# Interface mutations in a minibinder against interleukin-6

The target is interleukin-6 from *Paralichthys olivaceus*.

Target sequence: APVEYEPTDSPAGDFSGEEQEVTPDLLSASPVWDLIIGVTAHHQKEFEDEFQQEVKYRFLNHYKLSSLPADCPSANFSKEACLQRLAEGLHTYMVLFKHVEKEYPSSSILLHARYHSGALIGLIKEKMRNPGQVTVPTSRQEQQLLQDMDNPSTFHRKMTAHNILRQLHNFLRNGKVAIRKREMPKQKRRKDDGIIPPIHPSYQMT

Starting binder sequence: MKSVKEMVDLLKEFLKNNPELFEDSGKEFLKELIRLAEKGKVEKIELDEEKGRIKFEFKDGDIVRQRFKID

Modelled complex:
Amino acid sequence: APVEYEPTDSPAGDFSGEEQEVTPDLLSASPVWDLIIGVTAHHQKEFEDEFQQEVKYRFLNHYKLSSLPADCPSANFSKEACLQRLAEGLHTYMVLFKHVEKEYPSSSILLHARYHSGALIGLIKEKMRNPGQVTVPTSRQEQQLLQDMDNPSTFHRKMTAHNILRQLHNFLRNGKVAIRKREMPKQKRRKDDGIIPPIHPSYQMT
Amino acid sequence: MKSVKEMVDLLKEFLKNNPELFEDSGKEFLKELIRLAEKGKVEKIELDEEKGRIKFEFKDGDIVRQRFKID
Repeated sequence: APVEYEPTDSPAGDFSGEEQEVTPDLLSASPVWDLIIGVTAHHQKEFEDEFQQEVKYRFLNHYKLSSLPADCPSANFSKEACLQRLAEGLHTYMVLFKHVEKEYPSSSILLHARYHSGALIGLIKEKMRNPGQVTVPTSRQEQQLLQDMDNPSTFHRKMTAHNILRQLHNFLRNGKVAIRKREMPKQKRRKDDGIIPPIHPSYQMT
Repeated sequence: MKSVKEMVDLLKEFLKNNPELFEDSGKEFLKELIRLAEKGKVEKIELDEEKGRIKFEFKDGDIVRQRFKID
């Protein structure tokens, strides 16, 4: 309904409604996921060009990292717990990006992945009931993570940097799917028998 | 047909005698592939000098193909 002293001149469709708020915002629909996923995928071509590789390959599996964030399980794991795990995992990757930056200080892949990861953390927290439960690595934890990634061999450090980007790519691909599945109950309920919420969503404004 | 051990020896000599066919990062990558082969992780190695390629087939089924210059 329009605000009676409404100088904004719109009954219900103010600028705040036209962008996202006429319908529910689904986190999995945000383009930020695909921005990170897309840009991190390009690390494979840079790897192949730098190291004279002709084919995409899972060579990096020989350089597995021991401290990477776990994925959000597909079942028996609440939406809130999944959101928390994703946000905490992204905070861990923000620390690991310091290793990537050390080895590839001019990487445009890193620049965009870091920027959009920060944005995605914010979007995740907007959907949480208790965003304050998201923990961030302490300075001691950060130092330990970076020490674990260090190696006197430049080759090993570069392999680690590429593996970080590859694992972030996979983490977010899996995370997007996991969140979408938890958002799908509305679609599943409608498909099952046509039961709709008591109030039609197209006329609800929040 | 050369064994993996024989191919490793051949590749070490190939790299030693033809360093100009590799960029520095390519040399480091090939050295790592040779190290993995010495650790018994590689099933088969094929060198194609005409196409400038070295194919490593790993025992876990992965395949890596190293390029080098053919000029």

All structures and binding outcomes described here are computed, not measured.

## Helix 2 and the loop before strand 3

If E28F/D62W is applied to the starting binder, predicted binding goes down. Large aromatics replace acidic residues in helix 2 and the loop before strand 3. Neither design docks reliably, so contacts cannot explain the decline. The starting binder remains the template, the best design so far, on which the next variant is built.

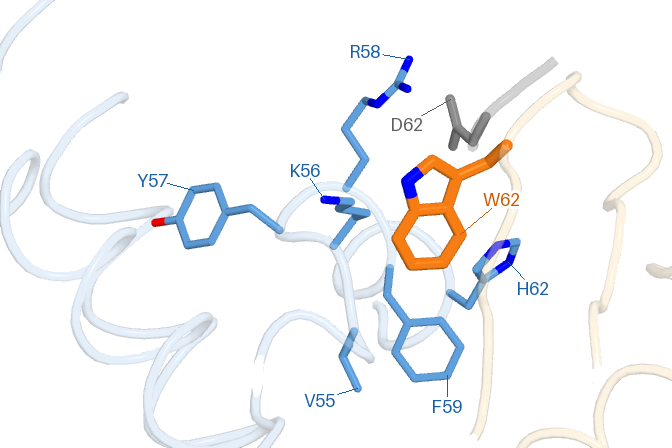
D62W near target Val55 to Phe59 and His62, with the old side chain in gray, the new one in orange and target residues in blue. Here and below, any dashes link polar atoms that lie close in one sampled model; the discussion ignores those that don't recur across predictions.

For the E28D/V64P variant, the predicted strength of binding grows, and a defined pose emerges. Binder Asp28 rests against target Ser153 and Thr154, hydrogen bonding to Ser153 and to the backbone of Thr154 and Phe155. In the binder loop, Pro64 meets target Phe59. A short carboxylate suits the exposed backbone amides at the start of a helix, and proline may stiffen the loop, although this variant does not separate the effects. Both mutations enter the template.

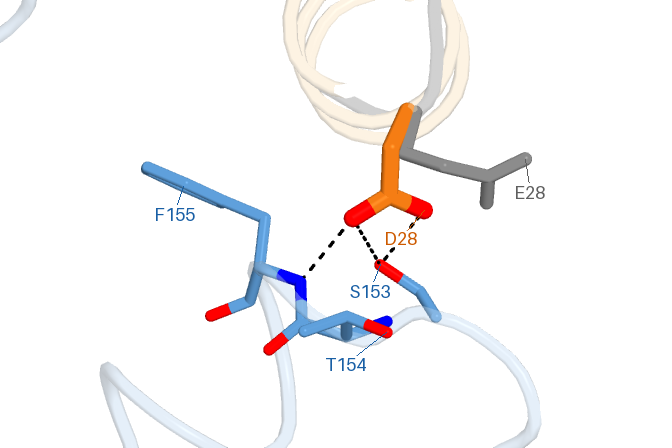
E28D beside target Ser153, Thr154 and Phe155, with the old binder superimposed on the new pose.

Once L33F/D62P/R65I is in the sequence, affinity is expected to be far lower. In the template, binder Leu33 only grazes target Phe59, and binder Arg65 has marginal contact with target Gln53 and Glu54. Binder Asp62 is more engaged, lying against target Arg58 and Phe59 and forming a salt bridge with the arginine. The variant has no dependable pose, possibly because that bridge is gone, and is discarded.

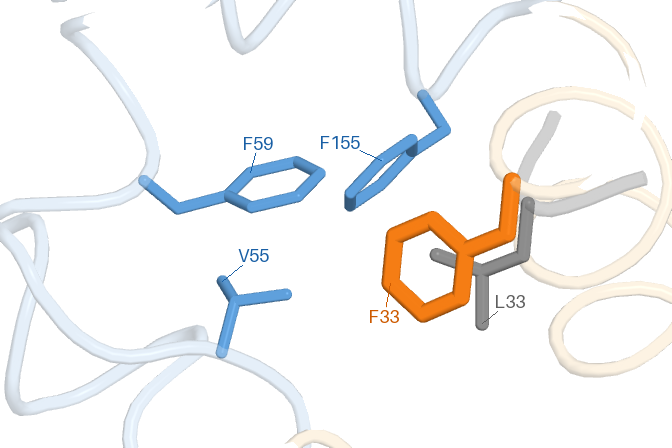
L33F with target Val55, Phe59 and Phe155.

## Binder residues around target Phe155 and Phe59

If F29H is applied to the template, predicted binding drops sharply. Binder Phe29, in helix 2, sits against target Glu54, Val55 and Phe155, whereas the histidine variant cannot be placed with confidence. The smaller, more polar ring probably covers this largely hydrophobic patch poorly.

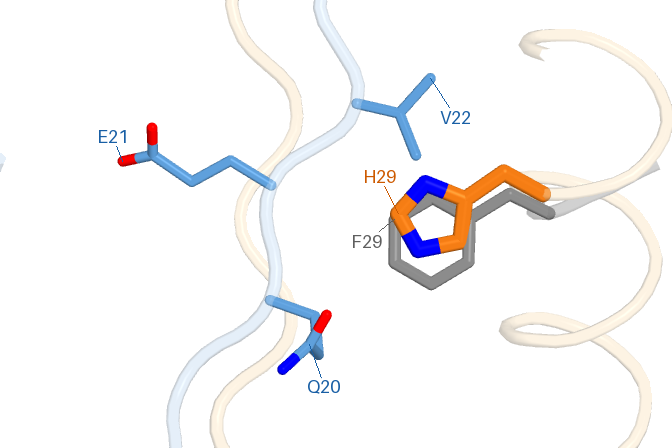
F29H with target Gln20, Glu21 and Val22, the old binder overlaid on the new pose.

For the S25L/F29Q/D62P variant, the modelled strength of binding shrinks greatly. Binder Ser25 has no lasting target contact to lose, but the other mutations remove both the binder's Phe29 ring and its salt bridge to target Arg58. Either loss could explain the absence of a settled pose.

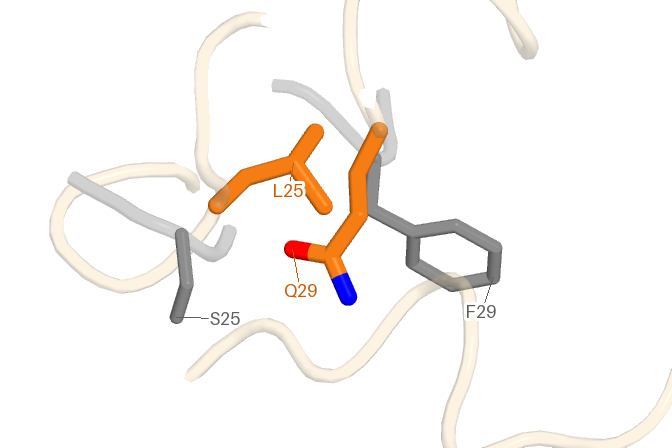
F29Q and S25L, with the old binder overlaid on the new pose and no target residue near enough to draw.

Once F29Q alone is in the sequence, predicted affinity is much lower. The ring's contacts with target Glu54, Val55 and Phe155 give way to an uncertain placement. As with histidine, this template appears unable to spare the hydrophobic bulk of its Phe29.

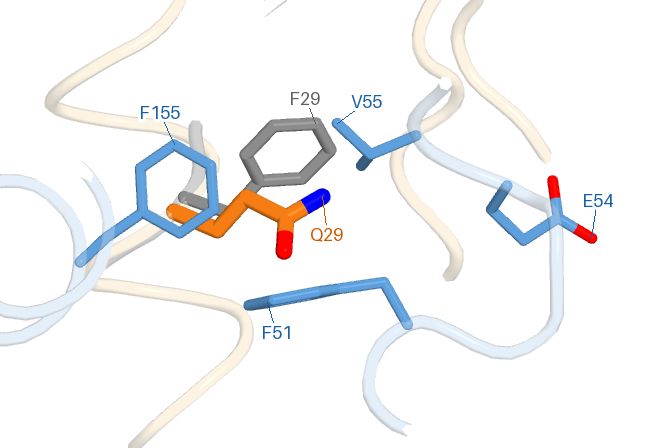
F29Q among target Phe51, Glu54, Val55 and Phe155.

If L33I/D60E/G61E is applied, computed binding falls steeply, and the template stands. Binder Asp60 hydrogen bonds to target His62, while binder Leu33 and Gly61 brush target Phe59 and Arg58, respectively. The variant no longer docks convincingly. A longer acid at position 60, lost flexibility at 61 or a β-branched residue in the helix could each be responsible.

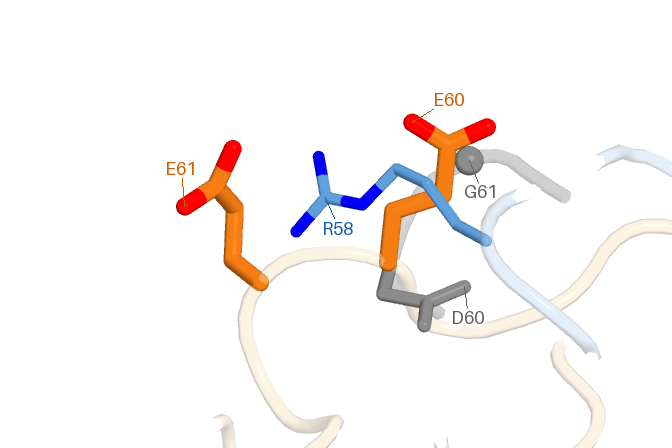
D60E and G61E near target Arg58, with the old binder superimposed on the new pose.

For the F29Q/L33F/R65I variant, the predicted strength of binding grows. Where binder Leu33 scarcely reached target Phe59, Phe33 engages both Phe59 and Phe155. Binder Gln29 gives up contact with target Val55, stays against Phe155 and hydrogen bonds to Glu54. On binder strand 3, Ile65 forms a main-chain hydrogen bond with the backbone of target Glu54, while Arg67 gains contact with that glutamate and a hydrogen bond to the backbone of target Gln53.

F29Q is therefore damaging alone but acceptable in this combination, plausibly because binder Phe33 now supplies the aromatic contact with target Phe155. All three mutations join the template.

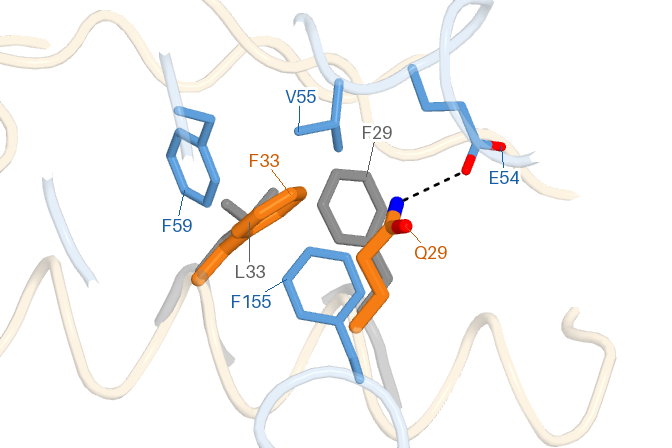
F29Q and L33F with target Glu54, Val55, Phe59 and Phe155.

## Contacts around target Arg58 and Thr154

Once L36F/D62P is in the sequence, affinity is predicted to be far lower. The template's Leu36 touches target Phe59 and its Asp62 pairs with target Arg58, but the variant has no reliable pose. Either the larger helix residue or the altered loop could be the cause, and neither is retained.

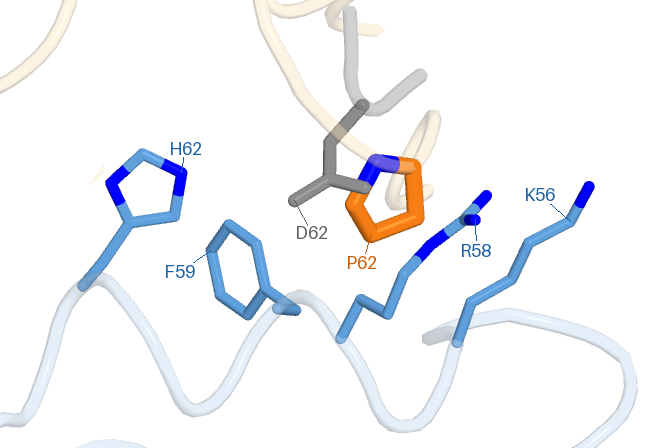
D62P, from the L36F/D62P variant, with target Lys56, Arg58, Phe59 and His62.

If E43K/D62P/D71N is applied, modelled binding goes down markedly, and the docking again becomes uncertain. Binder Glu43, in strand 1, and the terminal Asp71 make no persistent target contact. Suspicion thus falls on D62P, the only mutation here that removes an interface interaction.

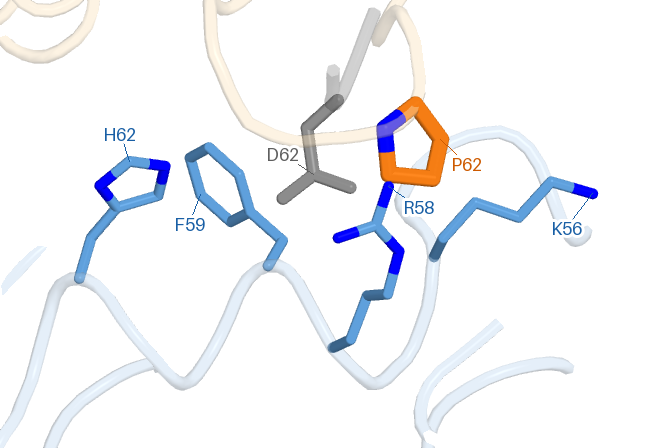
D62P, from the E43K/D62P/D71N variant, with target Lys56, Arg58, Phe59 and His62.

For the D28M/Q29V variant, the expected strength of binding shrinks severely, and no clear pose remains. In the template, Asp28 hydrogen bonds to target Thr154, including its backbone, and Gln29 bonds to target Glu54. Nonpolar side chains cannot make these bonds, and valine is also poorly suited to a helix. The share due to each mutation is unresolved.

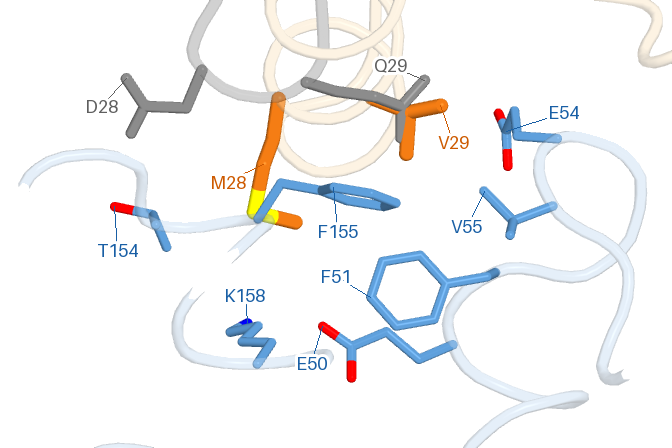
D28M and Q29V with target Glu50, Phe51, Glu54, Val55, Thr154, Phe155 and Lys158.

Once D62P alone is in the sequence, computed affinity is far lower. The binder loses the aspartate that contacts target Arg58 and Phe59, and with it a defined pose. Proline cannot form the salt bridge and may also distort the loop. This mutation could account for the poor showing of every earlier variant containing it, masking the effects of its companions.

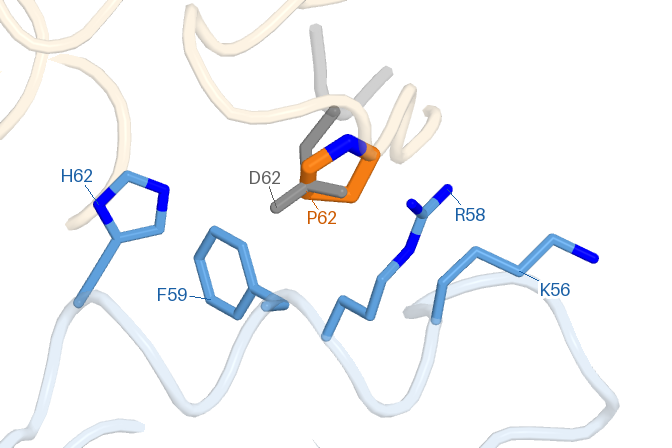
D62P alone, with target Lys56, Arg58, Phe59 and His62.

## Strand 3 and the adjoining loop

If the reversion I65R is applied, predicted binding goes down. The backbone hydrogen bond to target Glu54 survives with either residue. However, binder Arg67 trades its bond to the backbone of target Gln53 for one to the side chain and gains a salt bridge with Glu54, while binder Asp28 loses its bond to the backbone of target Thr154. Isoleucine, which favors β-strands, may help indirectly by setting the binder's position, and it stays in the template.

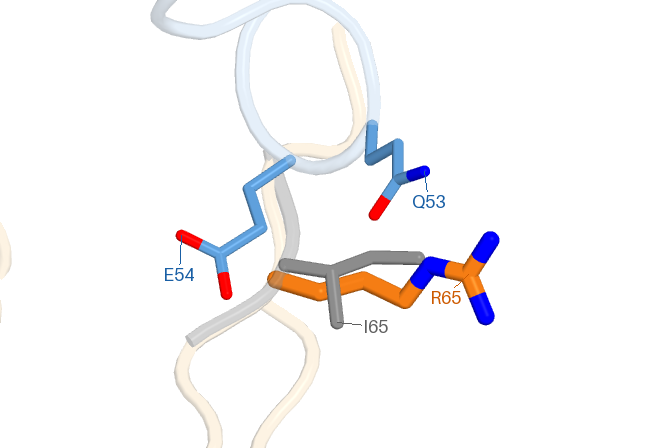
I65R beside target Gln53 and Glu54.

For the P64V reversion, the modelled strength of binding shrinks. Valine keeps the contact with target Phe59 and adds Val55, and binder Asp28 gains hydrogen bonds to target Ser153 and the Phe155 backbone. Against this, binder Gln29 loses its bond to target Glu54, binder Leu36 leaves target Phe59, and the backbone of binder Asp60 releases target Arg58. Proline may hold a loop shape that better serves the interface as a whole, and it is kept.

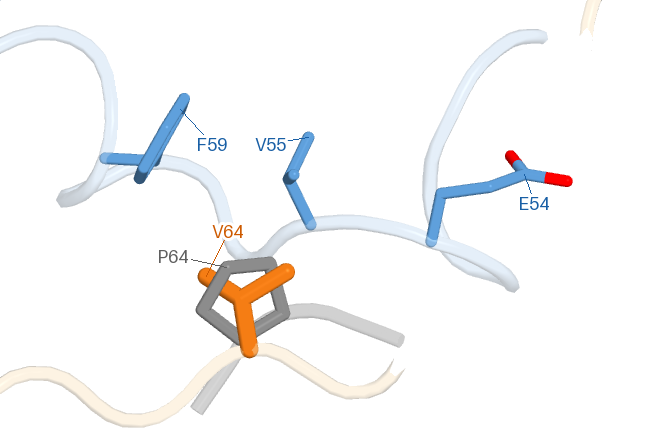
P64V with target Glu54, Val55 and Phe59.

## The contact face of helix 2

Once L36F alone is in the sequence, predicted affinity is higher. Binder Leu36 reaches only target Phe59, whereas Phe36 extends to His62 and Tyr63 as well. The broader aromatic contact appears to outweigh the lost hydrogen bond between the binder's Asp60 backbone and target Arg58. This points to proline as the liability in L36F/D62P, and Phe36 enters the template.

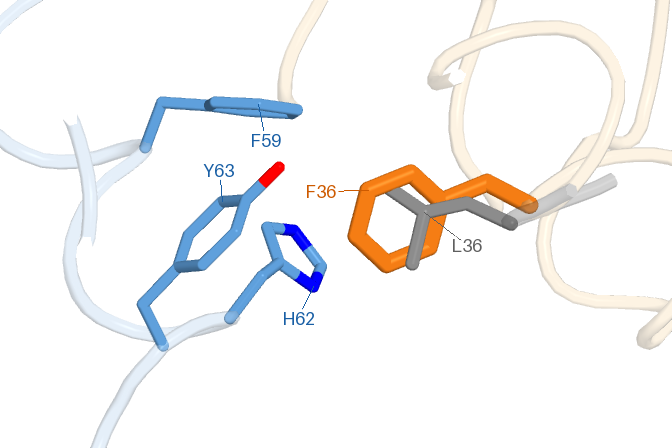
L36F with target Phe59, His62 and Tyr63.

If Q29M is applied, predicted binding stays about flat. Methionine keeps the contact with target Phe155 but cannot reproduce glutamine's hydrogen bond to Glu54. New contacts from binder Ser25 to target Thr154 and from binder Ile65 to target Glu54 may compensate. The hydrogen bond seems dispensable in this setting, but with no clear gain the template retains Gln29.

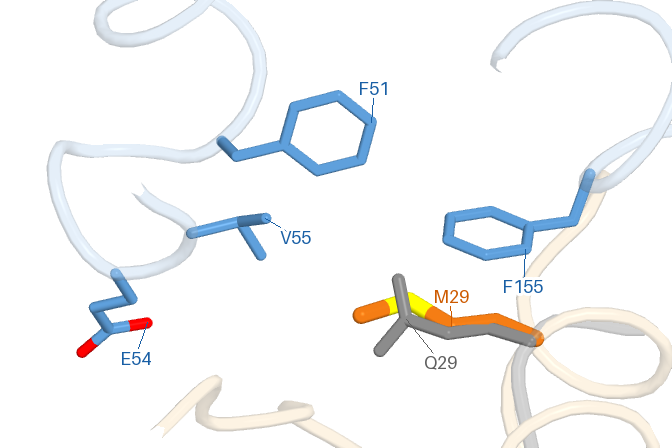
Q29M among target Phe51, Glu54, Val55 and Phe155.

## The assembled interface

The best design carries E28D/F29Q/L33F/L36F/V64P/R65I. It is predicted to bind far better than the starting binder, with moderate confidence in the modelled interface.

Best binder sequence: MKSVKEMVDLLKEFLKNNPELFEDSGKDQLKEFIRFAEKGKVEKIELDEEKGRIKFEFKDGDIPIQRFKID

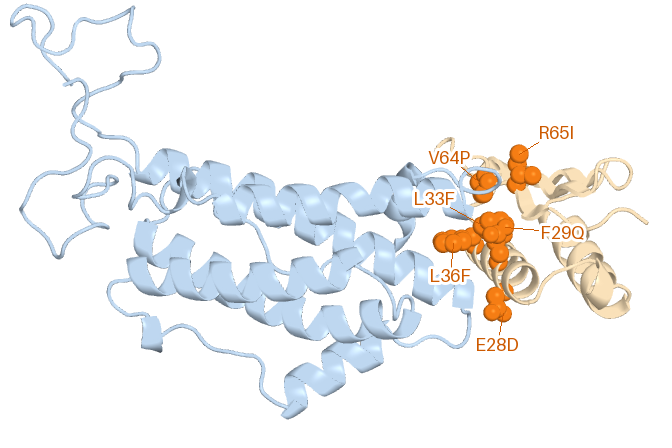
The whole complex, with the target in pale blue, the binder in pale orange and side chains that differ from the start as orange spheres.

The predictions favor an aromatic binder surface over target Phe59, His62, Tyr63 and Phe155, supplied by binder Phe33 and Phe36 together with the unchanged Phe58. Binder position 29 accepts glutamine or methionine in the designs with Phe33 and Ile65, but appears to need its phenylalanine in the earlier background.

Acidic binder residues flank this core. Asp28 bonds to target Thr154, Asp62 pairs with target Arg58, and both Asp60 and Asp62 bond to target His62. Binder Glu32, which is never varied, bonds to target Tyr63 and His156. The predictions also favor a rigid Pro64 against target Phe59 and a β-branched Ile65 where binder strand 3 pairs with target Glu54.

They most clearly disfavor proline at binder position 62 and removal of the Phe29 ring without another aromatic to meet target Phe155. The combinations D28M/Q29V and L33I/D60E/G61E are also strongly disfavored, although their individual mutations remain untested.